A binder for this target has to solve a problem of mixed chemistry. The target is the regulatory protein RecX from Clostridia, a family known for controlling the recombinase RecA. The site combines a greasy patch, built from Tyr60, Ala64, Phe68, Ala70, Ile71 and Leu74, with a broad spread of positive charge from Lys22, Lys23, Arg24, Arg63, Lys82, Lys86, Lys114 and Lys118. A good partner must cover the first and answer the second.

The target sequence, numbered from 1: MYDNIEEFDKLKTKILKYIMYKKRTEKEVIQKFSSSVDQNLLEDVIEHLKEIGYINDESYIERAVNEFMAINTLSIREMKNKLYAKGISSDIIDWYFEKNEDEIVEYELRCAKKIILKKQPQMEREEIEQFLYRKGYSLEITKEAFEEV
The starting binder, 66 residues, also numbered from 1: MTKEEKKELLFDNADSFIATAFFEAVENGDYEDWDESEKKVAKKAFKKELKKLGITAEELGFKLPD

The structures and the binding outcomes discussed here are all computed, estimated from predicted interfaces; none has been measured.

The binder is a small bundle of three helices. In the starting model, its Asp12 and Asp15 form salt bridges with target Arg24 and Arg63, while its Phe17 and Ile18 lie against the greasy patch. Further along, its Trp34, Glu38 and Val41 reach target Ile71. This design is the first baseline. Each mutant is compared with the baseline of the moment and replaces it only if predicted to bind better.

The first mutant carries phenylalanine 17 to histidine. Probably, this replacement leaves the binder binding the target more tightly. Residue 17 sits on helix 2, over target Tyr60, Ala64, Glu67 and Phe68. Histidine keeps those neighbors and the backbone hydrogen bond to Glu67, losing only the packing on Arg63. A plausible reason is that a polar aromatic ring suits a pocket that is part greasy, part charged. Histidine 17 joins the baseline.

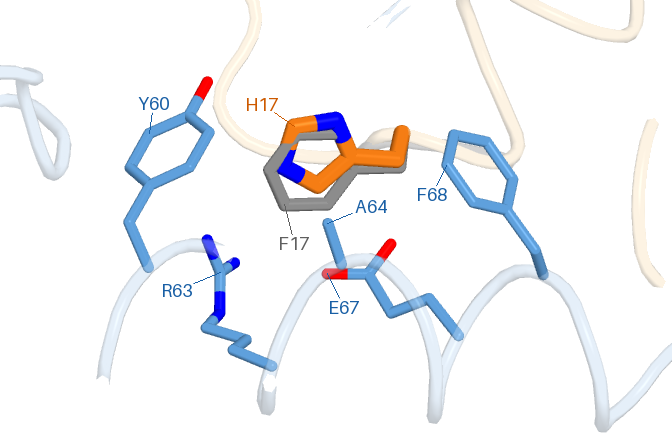
Phenylalanine 17 (gray) replaced by histidine (orange), with target Tyr60, Arg63, Ala64, Glu67 and Phe68 in blue. These views use one predicted model apiece and draw its polar contacts as dashes; only those that persist from model to model count as bonds in the text.

Evaluated next: aspartate 12 to tyrosine with glutamate 32 to proline. This binder is predicted to bind far more weakly than the baseline. Asp12, at the end of helix 1, pairs its negative charge with target Arg24; loop residue Glu32 only grazes Lys118. The model finds no trustworthy placement for the mutant, so there are no new contacts to interpret. Losing the charge opposite Arg24 may contribute, but the two replacements cannot be separated. The baseline stands.

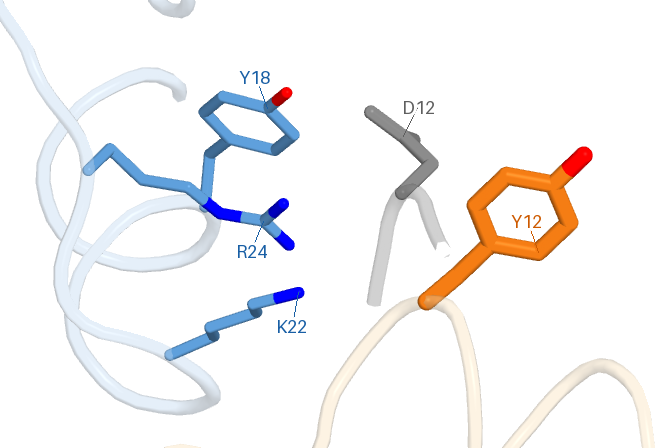
Aspartate 12 replaced by tyrosine, with target Tyr18, Lys22 and Arg24.

The valine 41 to leucine mutant binds the target about equally, probably. Position 41 is on helix 3, where valine makes only slight contact with target Ile71. The longer leucine packs on Ala70 instead, and nearby Asp35 now rests against Lys114. One greasy contact is traded for another, which may be why little changes. The baseline keeps its valine.

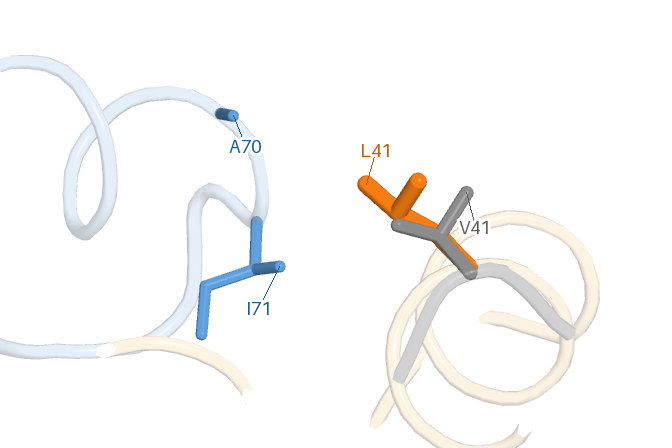
Valine 41 replaced by leucine, with target Ala70 and Ile71.

The same valine 41 to leucine returns, now with lysine 52 to arginine. Scored against the same baseline, the pair earns a predicted verdict of beneficial. Leucine again packs on Ala70. Lys52, on helix 3, has no steady contact, whereas Arg52 hydrogen-bonds through its side chain to the backbone of target Tyr21. Glu38 loses its packing on Thr73. Since leucine alone is roughly neutral, the arginine appears to matter here, at least alongside leucine. Both replacements enter the baseline.

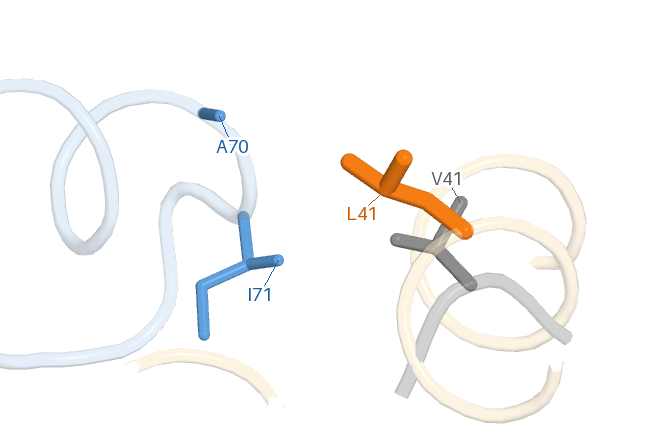
Valine 41 replaced by leucine in the double mutant, with target Ala70 and Ile71.

Now take a triple mutant: aspartate 15 to threonine, isoleucine 18 to valine and glutamate 32 to asparagine. Comment attached: it seems to hurt binding, by prediction. Asp15, in the loop before helix 2, holds a salt bridge and a backbone hydrogen bond to target Arg63, and its side chain bonds to the backbone of Lys23. Thr15 keeps only packing on Lys22. Val18 and Asn32 preserve their predecessors' contacts, but Arg52 and Leu53 both let go of Tyr21. The lost charge pairing at 15 is a likely factor, though not an isolated one. The baseline is unchanged.

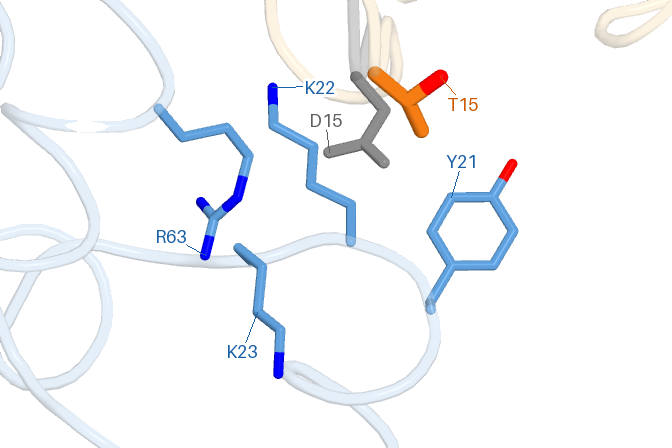
Aspartate 15 replaced by threonine, with target Tyr21, Lys22, Lys23 and Arg63.

Another mutant combines glutamate 38 to serine with arginine 52 to glutamate. Predicted consequence: preserved binding. Glu38, on helix 3, packs on target Ile71 and forms a salt bridge with Lys114. Ser38 gives up that charge pairing but bonds to the backbone of Ile71 and packs on Thr73 too. Glu52 loses the bond to Tyr21. Elsewhere, Asp35 picks up a salt bridge with Lys114, which may compensate for the missing charge at 38. The baseline remains.

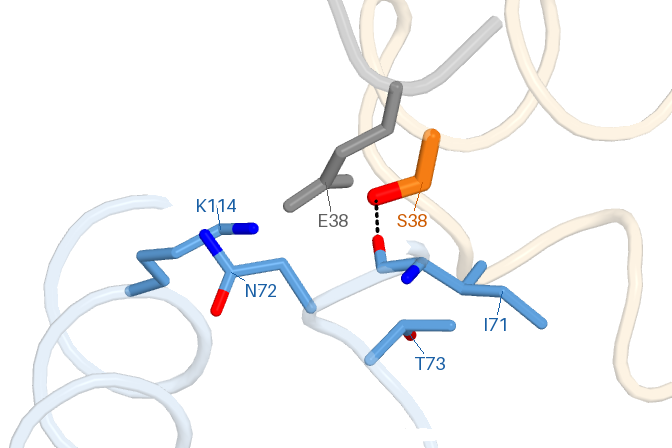
Glutamate 38 replaced by serine, with target Ile71, Asn72, Thr73 and Lys114.

Consider asparagine 13 to histidine together with aspartate 33 to serine. Probably, this pair leaves the binder binding the target far less tightly. Asn13, near the end of helix 1, packs on target Tyr21 and hydrogen-bonds to Arg24. His13 stays on Tyr21, even bonding to it, but drops Arg24. Ser33 exchanges a salt bridge with Lys119 for packing on Lys118. Asp12 also loses its backbone bond to Arg24. Weaker engagement of positive charge may be part of the cost; neither replacement can be blamed alone. The baseline holds.

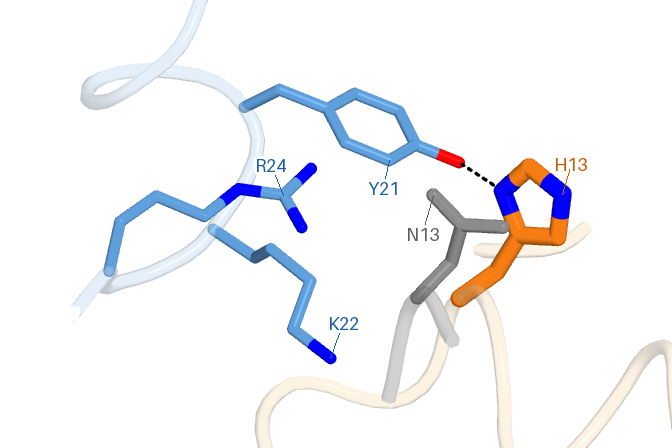
Asparagine 13 replaced by histidine, with target Tyr21, Lys22 and Arg24.

Evaluated: leucine 9 to phenylalanine with alanine 21 to leucine. This binder is predicted to bind more strongly than the baseline. On helix 2, Ala21 is too short to do more than brush target Ile71 and Leu74. Leu21 packs on Phe68, Leu74 and the chain of Lys82. Phe9, on helix 1, makes only faint contact with Tyr21. The extra greasy surface at 21 is the more visible gain, but the pair was not split. Both replacements are carried forward.

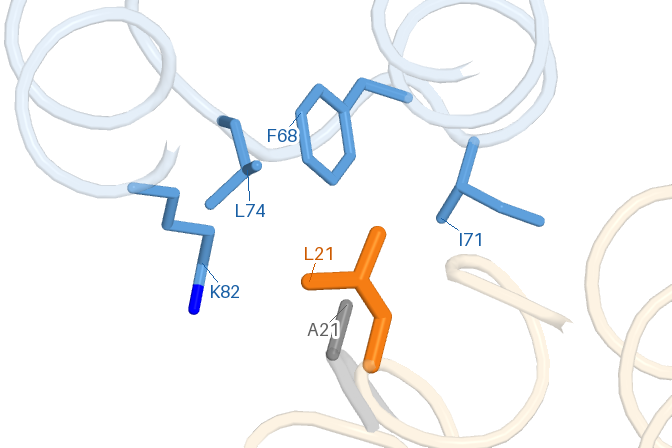
Alanine 21 replaced by leucine, with target Phe68, Ile71, Leu74 and Lys82.

The mutant with asparagine 13 to valine, alanine 14 to aspartate and glutamate 38 to asparagine binds the target far worse, probably. In the baseline, Asn13 packs on target Tyr21, Ala14 offers a backbone hydrogen bond to Lys22, and Glu38 bonds to Asn72 while pairing with Lys114. The model cannot settle the mutant against the target, so its contacts explain nothing and no single replacement can be singled out. The baseline stays put.

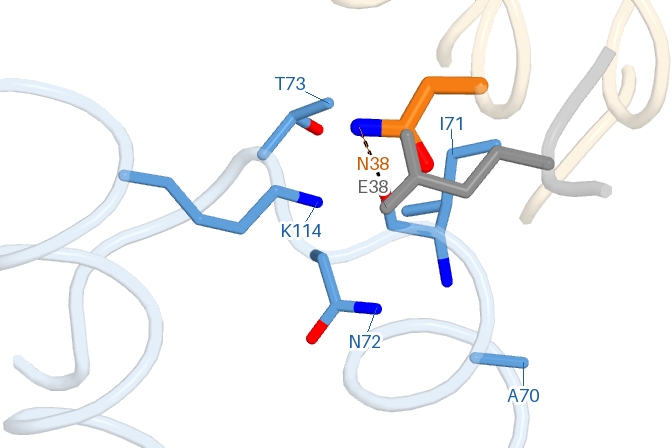
Glutamate 38 replaced by asparagine, with target Ala70, Ile71, Asn72, Thr73 and Lys114.

Next come alanine 14 to glutamine and histidine 17 to valine. Scored against the baseline, the verdict is detrimental, and heavily so, by prediction. Gln14 keeps the backbone bond to target Lys22. Val17 keeps its backbone bond to Glu67 and its packing on Ala64 and Phe68, but no longer reaches Tyr60. Losing the aromatic ring beside Tyr60 may hurt, yet so large a drop is not fully explained by the contacts. The baseline retains alanine and histidine.

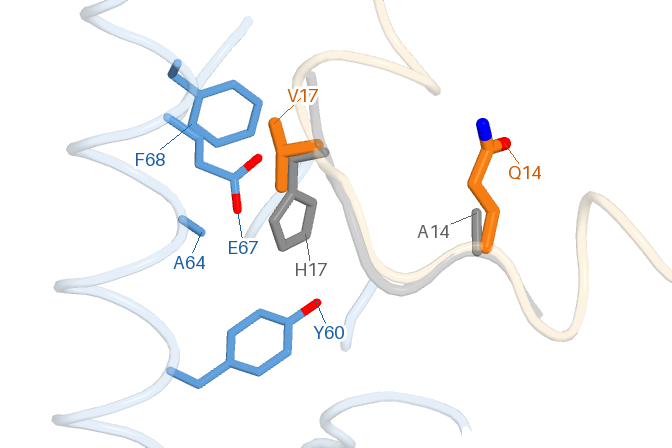
Histidine 17 replaced by valine and alanine 14 by glutamine, with target Tyr60, Ala64, Glu67 and Phe68.

A further triple mutant has aspartate 15 to serine, aspartate 33 to alanine and arginine 52 to tryptophan. Comment attached: it seems to hurt binding, as modelled. Ser15 packs on target Lys22 but loses the salt bridge and backbone bond to Arg63. Ala33 gains a backbone bond to Lys118, and Trp52 both packs on and bonds to Tyr21, while Asn13 leaves that tyrosine. New contacts at 52 evidently do not rescue the whole; the missing negative charge at 15 is a reasonable suspect. The baseline is kept.

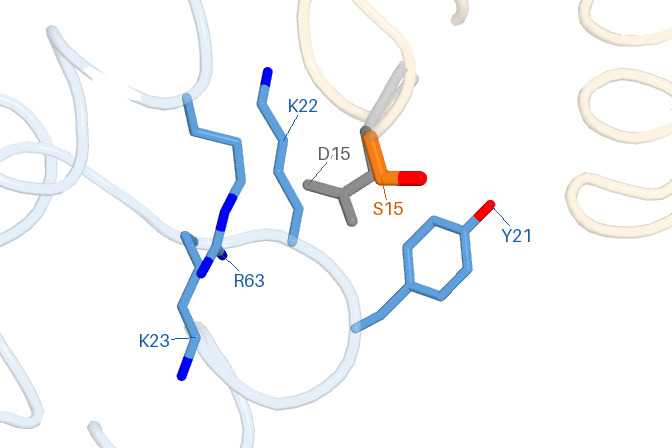
Aspartate 15 replaced by serine, with target Tyr21, Lys22, Lys23 and Arg63.

Take alanine 14 to arginine with aspartate 15 to glycine. Predicted consequence: greatly weakened binding. Arg14 still makes the backbone bond to target Lys22. Gly15, with no side chain, only touches Lys22 and loses every link to Lys23 and Arg63. The pair also adds a positive charge and removes a negative one beside a positive surface, which should be unfavorable. The baseline does not move.

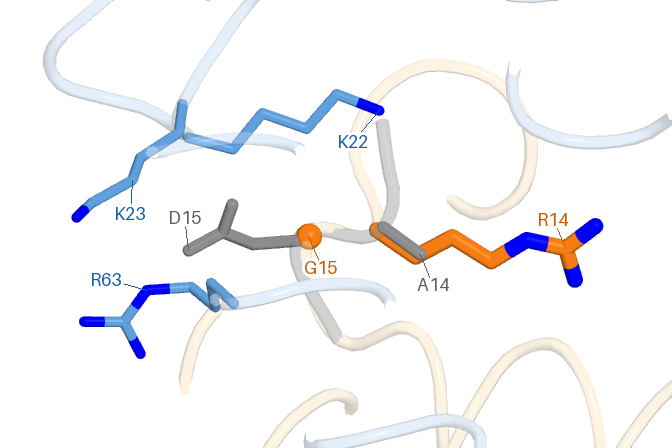
Aspartate 15 replaced by glycine and alanine 14 by arginine, with target Lys22, Lys23 and Arg63.

The following mutant changes lysine 3 to leucine, lysine 6 to alanine and glutamate 36 to serine. Probably, it leaves the binder binding the target more tightly. None of these positions, two on helix 1 and one on helix 3, has a steady target contact before or after. What changes is Phe11, which now packs on target Ala85 and Lys86 and makes a backbone bond to Lys86. How distant replacements bring this about, the contacts do not say. All three join the baseline.

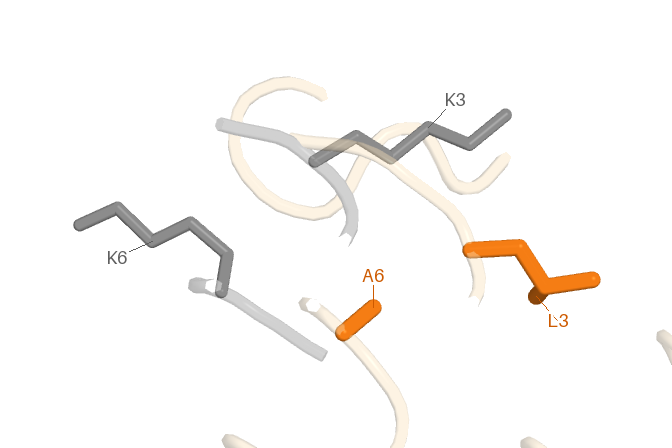
Lysine 3 replaced by leucine and lysine 6 by alanine, the old binder laid onto the new pose, with no target residue close enough to draw.

Evaluated: serine 16 to aspartate with glutamate 38 to leucine. This binder is predicted to bind far more weakly than the baseline. Ser16 lightly touches target Arg63 and Glu67; Glu38 bonds to Asn72 and pairs with Lys114. Leucine cannot supply that charge, but the mutant has no reliable modelled placement, so the cause stays open. The baseline persists.

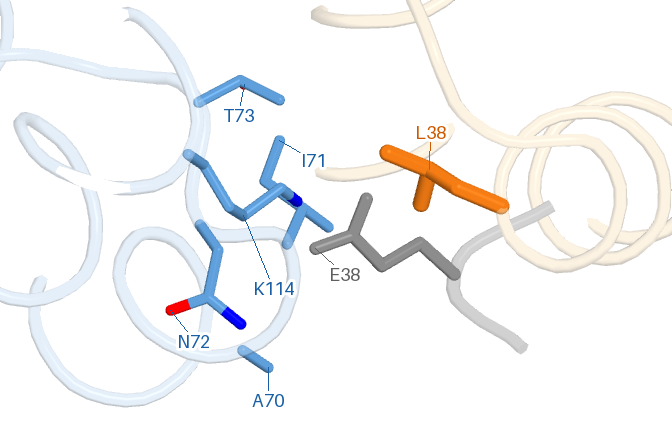
Glutamate 38 replaced by leucine, with target Ala70, Ile71, Asn72, Thr73 and Lys114.

The aspartate 33 to glutamate mutant binds the target about equally, probably. Residue 33 lies in the loop before helix 3, where its backbone bonds to target Lys118. That bond survives, although the packing on Lys118 does not. The negative charge is also conserved, which fits the small effect. The baseline keeps aspartate.

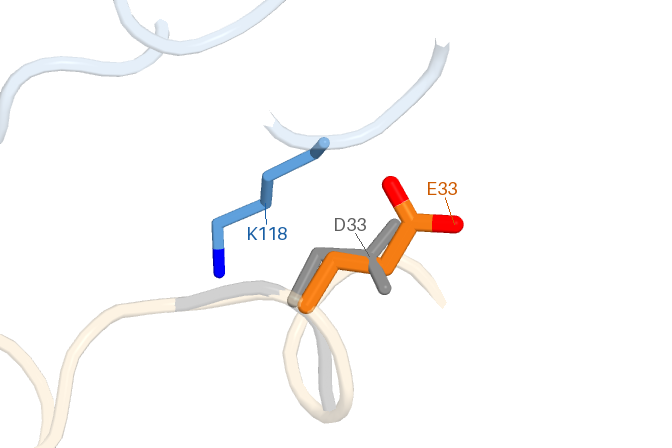
Aspartate 33 replaced by glutamate, with target Lys118.

Now leucine 21 goes back to alanine, and leucine 53 becomes arginine. Scored against the baseline, the predicted verdict is strongly detrimental. Leu21 packs on target Ile71 and Leu74; Ala21 barely meets Ile71. Arg53 touches Tyr21 as lightly as leucine did. Phe11 also loses Ala85 and Lys86, and Ile18 loses Ile71. Less greasy cover probably contributes, with the share due to position 53 unknown. The baseline keeps both leucines.

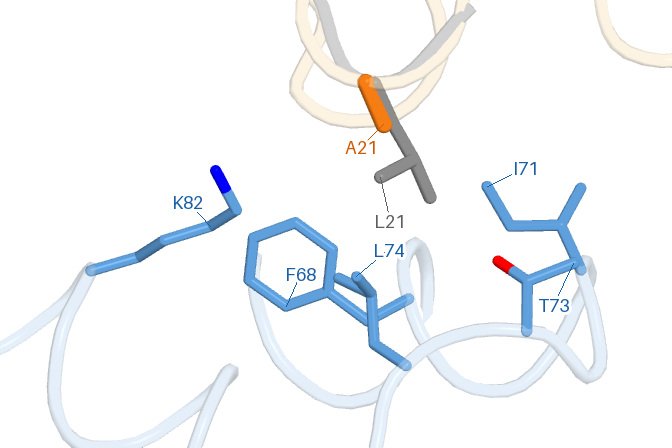
Leucine 21 replaced by alanine, with target Phe68, Ile71, Thr73, Leu74 and Lys82.

Aspartate 12 to asparagine is paired with aspartate 35 to glutamate. Comment attached: it seems not to matter for binding, by prediction. Asn12 keeps the backbone bond to target Arg24, which does not depend on the side chain. Glu35 packs on Lys114 in place of Asp35's salt bridge. The surviving contacts are consistent with the small change. The baseline is untouched.

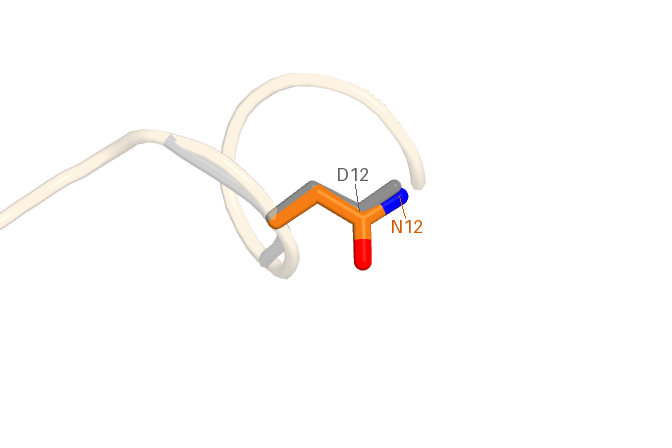
Aspartate 12 replaced by asparagine, with no target residue close enough to draw.

Another pair sets alanine 14 to arginine beside aspartate 15 to glutamate. Predicted consequence: severely weakened binding. Arg14 loses the backbone bond to target Lys22. Glu15 has the same charge as aspartate but a longer chain, and it no longer holds Arg63 or Lys23. Phe11 also leaves Ala85 and Lys86. Charge alone therefore seems insufficient at 15; length may matter, though Arg14 clouds the test. The baseline survives.

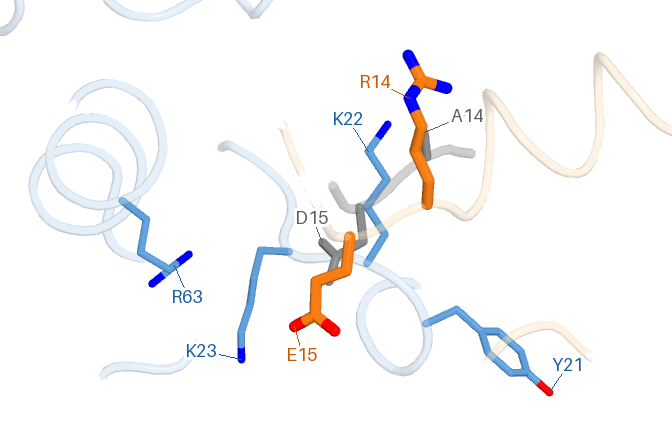
Aspartate 15 replaced by glutamate and alanine 14 by arginine, with target Tyr21, Lys22, Lys23 and Arg63.

Finally, consider aspartate 33 to phenylalanine, glutamate 38 to alanine and leucine 41 to isoleucine. Probably, this triple mutant leaves the binder binding the target less tightly. Phe33 keeps the contacts with target Lys118. Ala38 retains packing on Ile71 but loses Asn72 and the salt bridge with Lys114, and Ile41 shifts from Ala70 to Ile71. Phe11 again lets go of Ala85 and Lys86. The lost polar contacts at 38 are a plausible part of the cost. The baseline is not replaced.

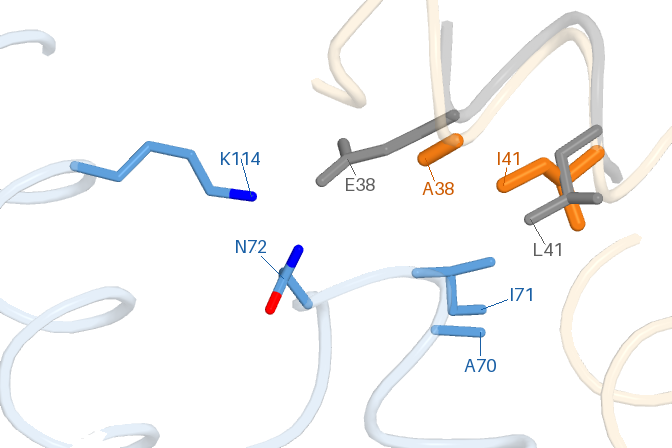
Glutamate 38 replaced by alanine and leucine 41 by isoleucine, with target Ala70, Ile71, Asn72 and Lys114.

The overall best is thus the mutant that brought in leucine 3, alanine 6 and serine 36, on top of phenylalanine 9, histidine 17, leucine 21, leucine 41 and arginine 52. It is predicted to bind far better than the starting design.

The best binder's sequence: MTLEEAKEFLFDNADSHIATLFFEAVENGDYEDWDSSEKKLAKKAFKKELKRLGITAEELGFKLPD

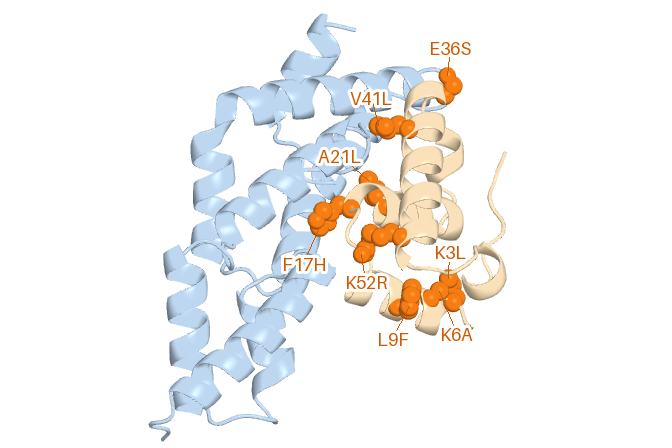
The whole final complex, target in pale blue and binder in pale orange, with side chains that differ from the start as orange spheres.

What, then, does this target want from a binder? The predictions favor a greasy center with acidic surroundings. At 17, histidine is favored over phenylalanine, and valine fares badly in company with glutamine 14. At 21, leucine covers target Ile71 and Leu74 better than alanine. At 41, leucine and valine are nearly interchangeable.

Around that center, Asp15 is the clearest charged anchor: threonine, serine, glycine and glutamate all lose its salt bridge with target Arg63, and all appear in weaker mutants, though never alone. Glu38 pairs with Lys114, yet serine is tolerated there alongside glutamate 52, so the acid is helpful rather than proven essential. At 33, glutamate can stand in for aspartate. At 12, asparagine is tolerated, whereas tyrosine appears in a failed pair. Arginine 52 seems useful for reaching Tyr21, but is not strictly required.

It is best to avoid adding bulk or charge at 14, or disturbing Asn13, since every mutant that does so is predicted to be far weaker, always with other replacements present. And positions without target contacts still deserve attention: the changes at 3, 6 and 36 are predicted to help together, for reasons the contacts leave unexplained.